The target is the ribosomal processing cysteine protease Prp from Clostridia.

Target sequence: MIRAAFQYDRKGRIAAFRMEGHARGWRPWPDLICAGVSAIAQTVIGSLGELAGIEPDYVLERGYIACSLVYPEDEKQAAAAATLMESARIGCLQIGDSYGNKYLTVVDLPPEDIKGDNHD

Starting minibinder sequence: MSSSSDEEEEDKLLKAVEAAASYLLRKAAEAEKDDGGLSEETREKLRRFAGRMVDNAREFLREFREERSS

Structure prediction before any mutation:
Amino acid sequence: MIRAAFQYDRKGRIAAFRMEGHARGWRPWPDLICAGVSAIAQTVIGSLGELAGIEPDYVLERGYIACSLVYPEDEKQAAAAATLMESARIGCLQIGDSYGNKYLTVVDLPPEDIKGDNHD
Amino acid sequence: MSSSSDEEEEDKLLKAVEAAASYLLRKAAEAEKDDGGLSEETREKLRRFAGRMVDNAREFLREFREERSS
């Protein structure tokens, strides 16, 4: 199963996402659901840097994809970035709907839960 | 069991990616109508990203098919 978690900031925008696990393919090659999640995530990551001028922090590893950004003060850049981040969530929701939540589950995380701030 | 079942699974993937792309196109259209808060430059970028997202999904499917064929 893949779990796609979307971390919201205090302004209601997605500031980070994480995609973990595998959809349990019965083939030796990358399964189709993992390929779809990867395509969405990589497109969003590439688009943030190239067209919104935002350099996200990201990890692309087998069974683990993560992306986080700091929204700029410029409202037009921030709106572009928020739109891109939301498209990733929408794509993952559709994969879950198409293949079943046994393979991919989307989780929305409210502000303060994922931040990993100094309050352990 | 066969190629047609695999094509149905691939079609589901493309439809999911197209939903994300359609969101980008809707946001571009909203800004064009007025108070979407998105610049004309951002609208053009959103249209380009919608196309890129679909193209990337098709590329991954081609690679998936090649692995199956070998």

Every structure and binding effect described here is computed, and none has been measured.

What happens with Phe64Leu, near the end of the binder's second helix? Predicted binding is improved, and this mutant becomes the running best. Phenylalanine lies against the target's Pro30 and Leu32, whereas leucine meets Asp31 and Leu32. The smaller hydrophobic side chain may let the helices settle differently, since binder Leu13 gains target Ile95 while binder Lys12 loses target Ser98.

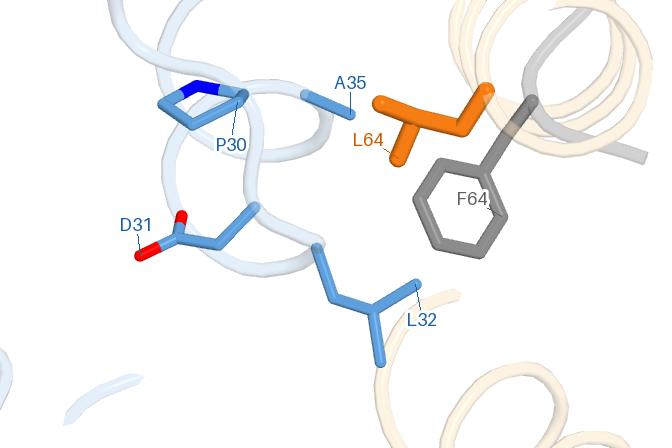
Phe64Leu is shown near target Pro30, Asp31 and Leu32, with the old side chain gray, the new one orange and target residues blue. In every panel, a dashed line is a polar contact in that particular model; the description keeps to bonds found in a majority of the models.

How does Met53Trp fare, midway along the same helix? Predicted binding is sharply reduced. Methionine rests on the target's Ile40 and Thr43, but the tryptophan mutant cannot be placed reliably on the target. A rigid double ring is probably too bulky for a space that suits a slender, flexible chain.

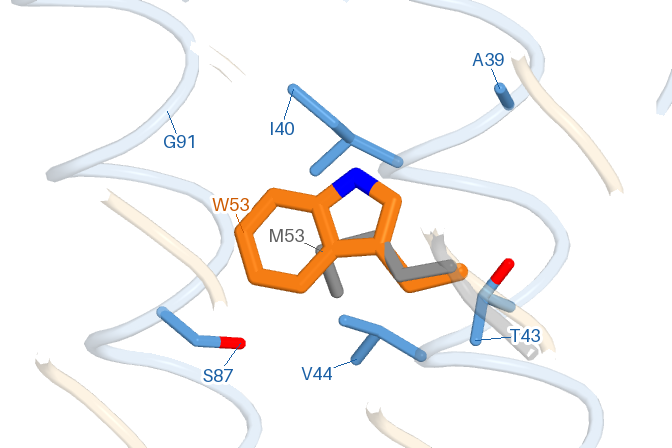
Met53Trp is overlaid on the earlier pose among target Ile40, Thr43 and Val44.

What about Tyr23Lys, in the binder's first helix? The predicted effect is negative. Tyrosine spans the target's Thr83, Glu86, Ser87 and Ile90; lysine keeps only Ile90 and reaches to Gln94. Binder Val17, Ala20 and Leu24 also lose contacts, although Phe49 gains some. The broad ring seems to seat this helix better than a thin, charged chain does.

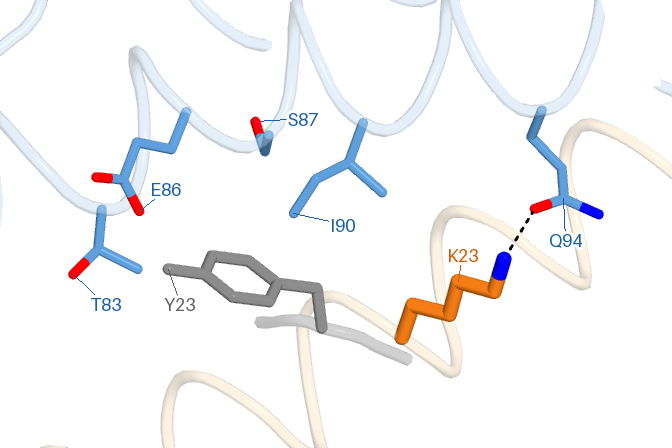
Tyr23Lys appears beside target Thr83, Glu86, Ser87, Ile90 and Gln94.

What comes of Ala29Lys/Leu64Met, one substitution in each binder helix? The predicted effect is strongly negative, with no dependable bound arrangement. In the running best, Ala29 has no stable contact with the target, while Leu64 touches its Asp31 and Leu32. Either the added charge or the reshaped hydrophobic contact could be responsible.

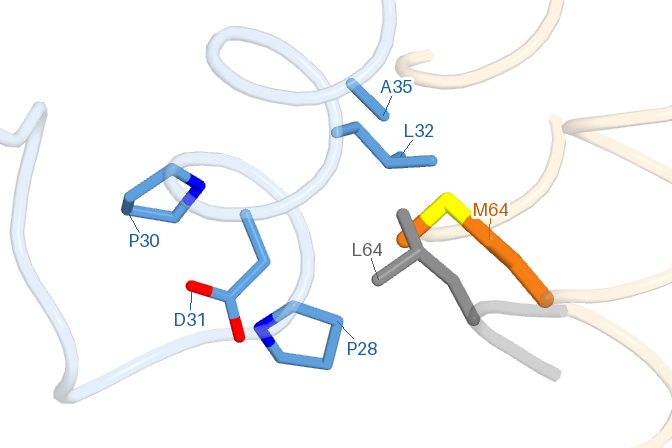
Leu64Met is drawn with target Pro30, Asp31 and Leu32.

Back in the middle of the second helix, what does Met53Glu do? Predicted binding is greatly reduced, and the binder's placement becomes uncertain. Glutamate is close to methionine in size, but burying its charge against the target's Ile40 and Thr43 would be costly. Together with the tryptophan mutant, this suggests that the site needs both a modest size and a nonpolar surface.

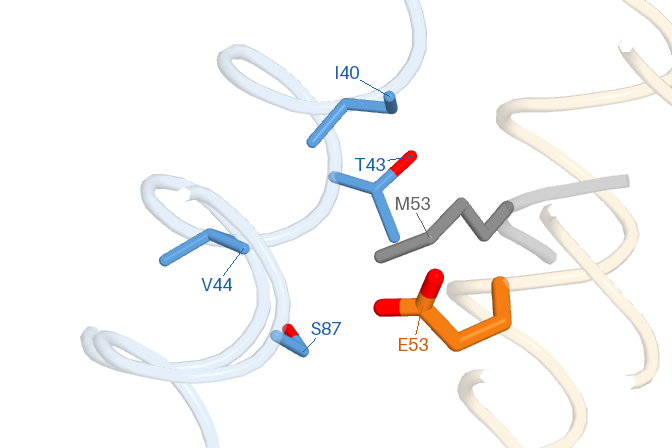
Met53Glu is superimposed on the earlier pose near target Ile40, Thr43 and Val44.

How does the first helix take Glu9Phe/Lys27Leu? Predicted binding is reduced by a wide margin, and no convincing complex emerges. Beforehand, binder Glu9 has a backbone hydrogen bond with target Tyr99, and binder Lys27 leans on target Thr83. Both charged side chains turn hydrophobic at once, so neither substitution can be singled out.

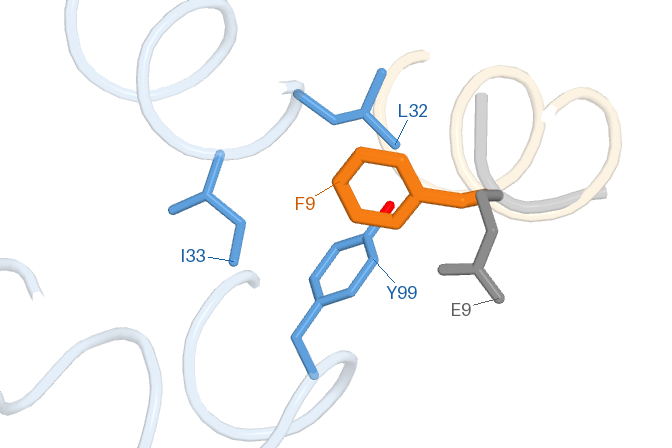
Glu9Phe is laid onto the earlier pose beside target Leu32, Ile33 and Tyr99.

What should we expect from Leu61Tyr, late in the second helix? It has a large negative effect on predicted binding. Leucine only grazes the target's Leu32, yet with tyrosine the binder has no clear position on the target. A light contact need not mean spare room, and the larger ring may crowd its neighbours.

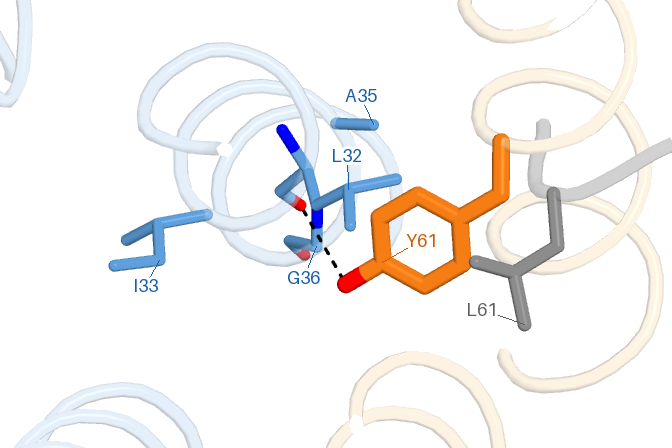
Leu61Tyr is shown with target Leu32, Ile33, Ala35 and Gly36.

And Leu13Asn, in the first helix? Predicted binding is severely reduced. Leucine nestles among the target's Leu32, Gly36, Ile95 and Tyr99, and has a backbone hydrogen bond with that tyrosine. Asparagine's polar amide is a poor match for such nonpolar surroundings, which probably explains why the mutant yields no reliable complex.

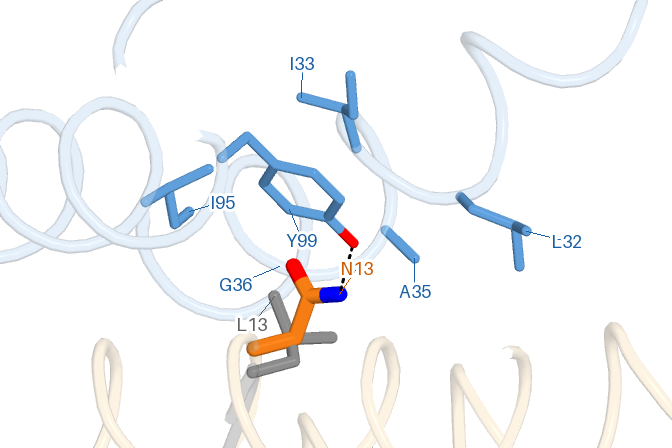
Leu13Asn appears among target Leu32, Gly36, Ile95 and Tyr99.

Does Thr42Lys, early in the second helix, make a difference? Yes, the predicted effect is strongly negative. Threonine sits against the target's Ala80, and with lysine the binding arrangement is left unresolved. A long, charged side chain may not fit where a compact one does, and the target's nearby Lys76 could repel it.

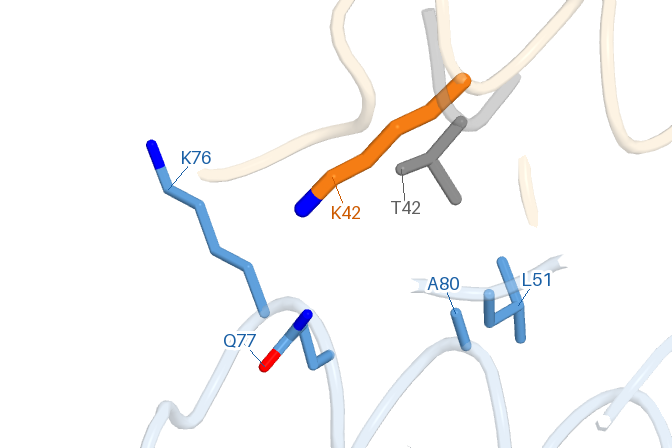
Thr42Lys is overlaid on the earlier pose near target Lys76, Gln77 and Ala80.

What follows from Lys12His, in the first helix? Predicted binding is much reduced, with no trustworthy placement of the binder. Lysine lies against the target's Tyr99, and its long hydrocarbon stem may cover that residue in a way the shorter, stiffer histidine cannot. This contact alone hardly explains so large a loss.

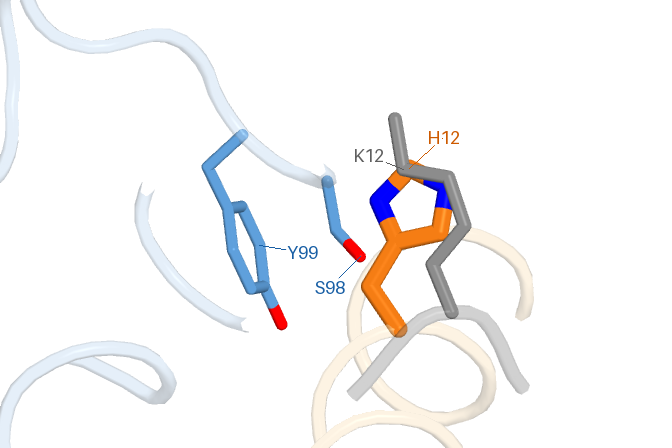
Lys12His is drawn beside target Ser98 and Tyr99.

A turn earlier on that helix, how does Glu9Ile do? Its predicted effect is heavily negative. Glutamate has the backbone hydrogen bond with target Tyr99, while the mutant's contacts cannot be assigned with confidence. Both mutants with a hydrophobic residue here fare badly, hinting that the position needs its polarity, although the phenylalanine came with a second substitution.

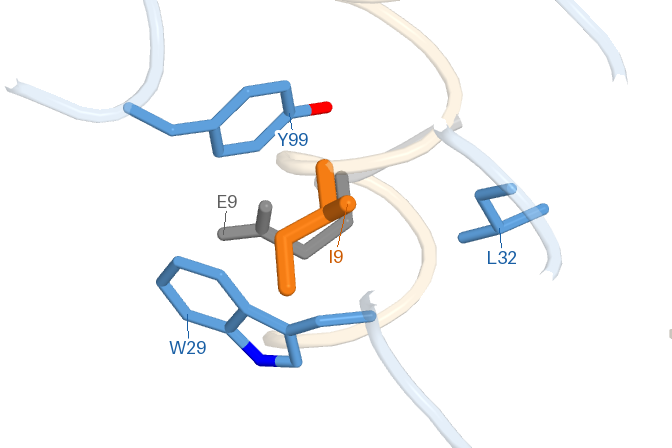
Glu9Ile is shown near target Trp29, Leu32 and Tyr99.

What does Lys27Tyr bring, farther along the first helix? Predicted binding is steeply reduced. Lysine rests on the target's Thr83, and the tyrosine mutant finds no well-defined way to bind. One plausible reading is that a flexible chain can bend around this threonine, whereas a bulky ring gets in the way.

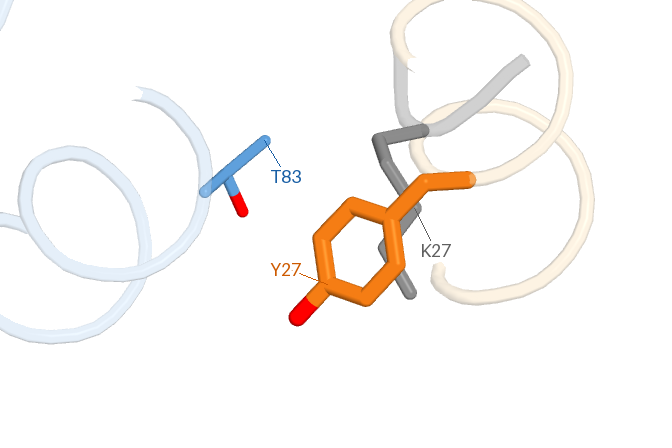
Lys27Tyr appears next to target Thr83.

What happens with Gly37Leu, in the loop between the binder's helices? The predicted effect is positive, and the substitution joins Phe64Leu in the running best. Glycine, having no side chain, merely brushes the target's Lys76. Leucine reaches the target's Ala79, plausibly extending the hydrophobic interface into the loop.

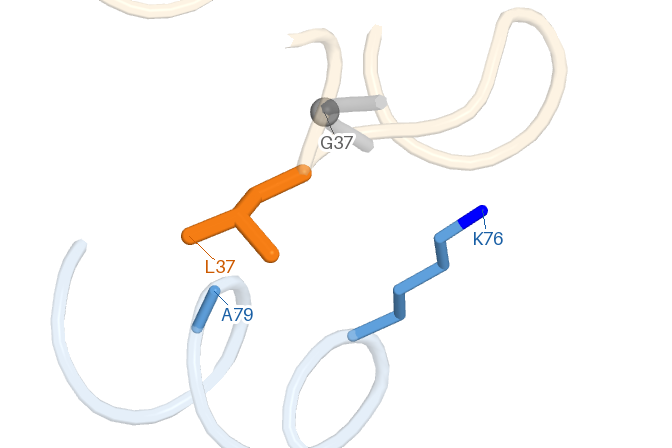
Gly37Leu is drawn with target Lys76 and Ala79.

Where does Leu38Phe/Phe49Ile lead, changing the loop and second helix together? Predicted binding is improved, and both substitutions are carried forward. Phe38 keeps leucine's contacts with target Ala79 and Ala80. Ile49 retains target Ser47 and Leu51 but gives up Glu50 and Leu84. Meanwhile, binder Lys45 gains target Glu50 and Leu51, binder Leu46 also gains Leu51, and binder Leu37 loses target Ala79. A smaller residue at 49 may let its neighbours close in, but neither substitution can take the credit alone.

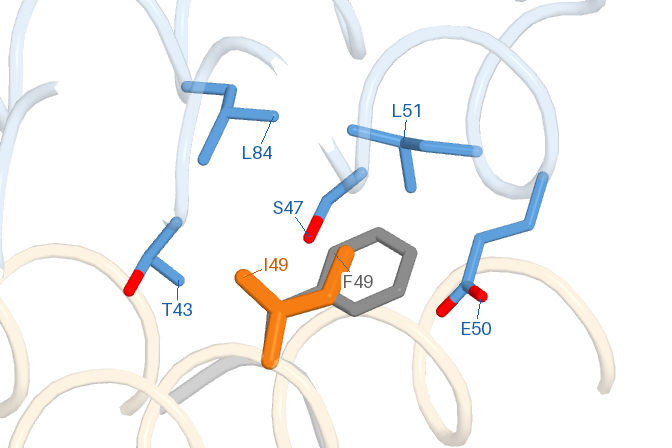
Phe49Ile is shown among target Ser47, Glu50, Leu51 and Leu84.

What about Asp6Tyr/Lys27Ala, toward opposite ends of the first helix? Predicted binding is essentially unchanged, so the running best stands. Asp6 has no lasting contact, whereas tyrosine reaches the target's Pro28 and Leu32. Alanine only skims target Thr83, on which lysine rests. A gain and a loss might cancel, or both substitutions might matter little.

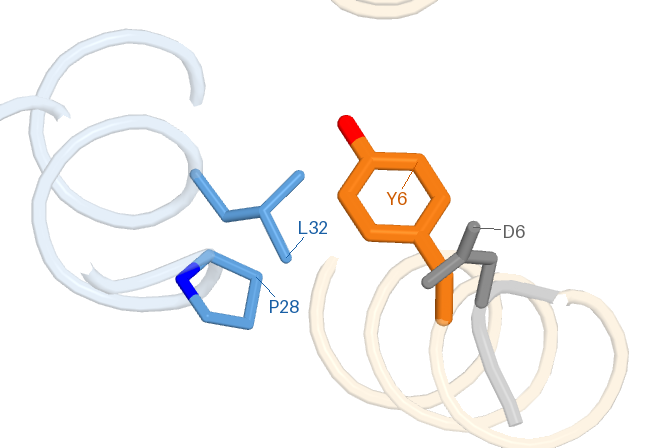
Asp6Tyr appears beside target Pro28 and Leu32.

What, then, does Asp6Tyr do alone? The predicted effect is about neutral, and the substitution is not kept. Tyrosine again touches target Pro28 where aspartate has no stable partner, so an added contact need not bring a benefit. Comparing these two mutants also suggests that Lys27Ala costs little, and that the trouble with Lys27Tyr comes from the ring more than from the missing lysine.

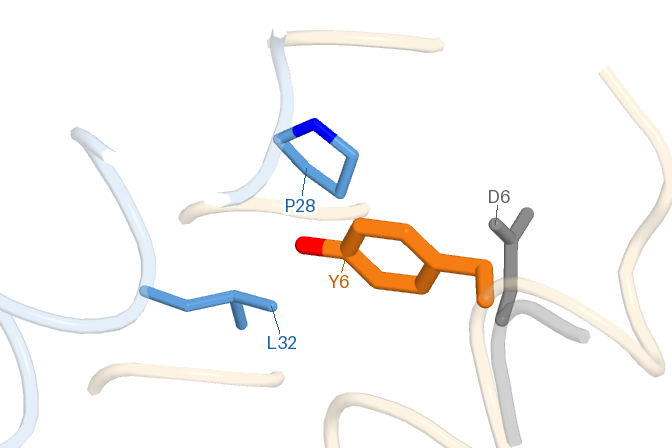
Asp6Tyr is drawn with target Pro28 and Leu32.

The best design overall carries Gly37Leu/Leu38Phe/Phe49Ile/Phe64Leu. Its predicted binding is greatly improved over the start, and its interface is modelled with confidence.

Final sequence: MSSSSDEEEEDKLLKAVEAAASYLLRKAAEAEKDDGLFSEETREKLRRIAGRMVDNAREFLRELREERSS

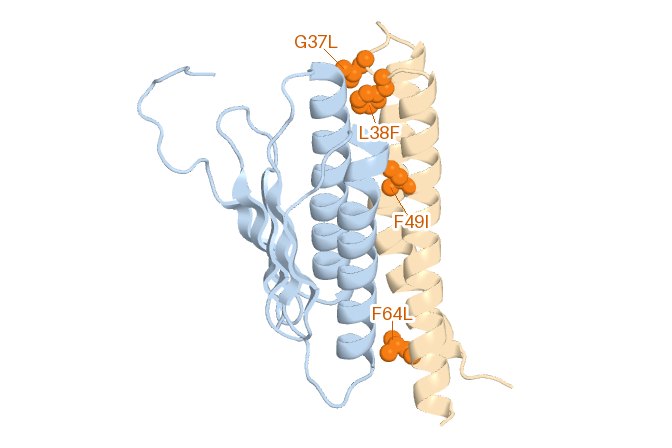
The whole final complex is shown with the target pale blue, the binder pale orange and the side chains that differ from the start as orange spheres.

So what does this target want from a binder? The predictions favor two helices with a closely fitted, largely nonpolar face. On the first, they favor hydrophobic Leu13 against target Leu32, Ile95 and Tyr99, and aromatic Tyr23 across the target helix from Thr83 to Ile90. Binder Glu9 and Lys12 are best kept beside target Tyr99, and in the final model Glu9 also forms a hydrogen bond with target Trp29.

On the second helix, the predictions favor flexible, nonpolar Met53 against target Ile40 and Thr43, compact Thr42, and leucines at 61 and 64 against target Leu32. Polar contacts border this face, with binder Arg52 forming a salt bridge to target Glu50 and binder Asn56 a hydrogen bond to target Thr43, though no mutant tests either. The predicted gains come from hydrophobic adjustments: leucine at binder positions 37 and 64, and Phe38 paired with Ile49.

The predictions argue against large aromatic rings at binder positions 27, 53 and 61, glutamate at 53, lysine at 23 or 42, asparagine at 13, histidine at 12 and a hydrophobic residue at 9.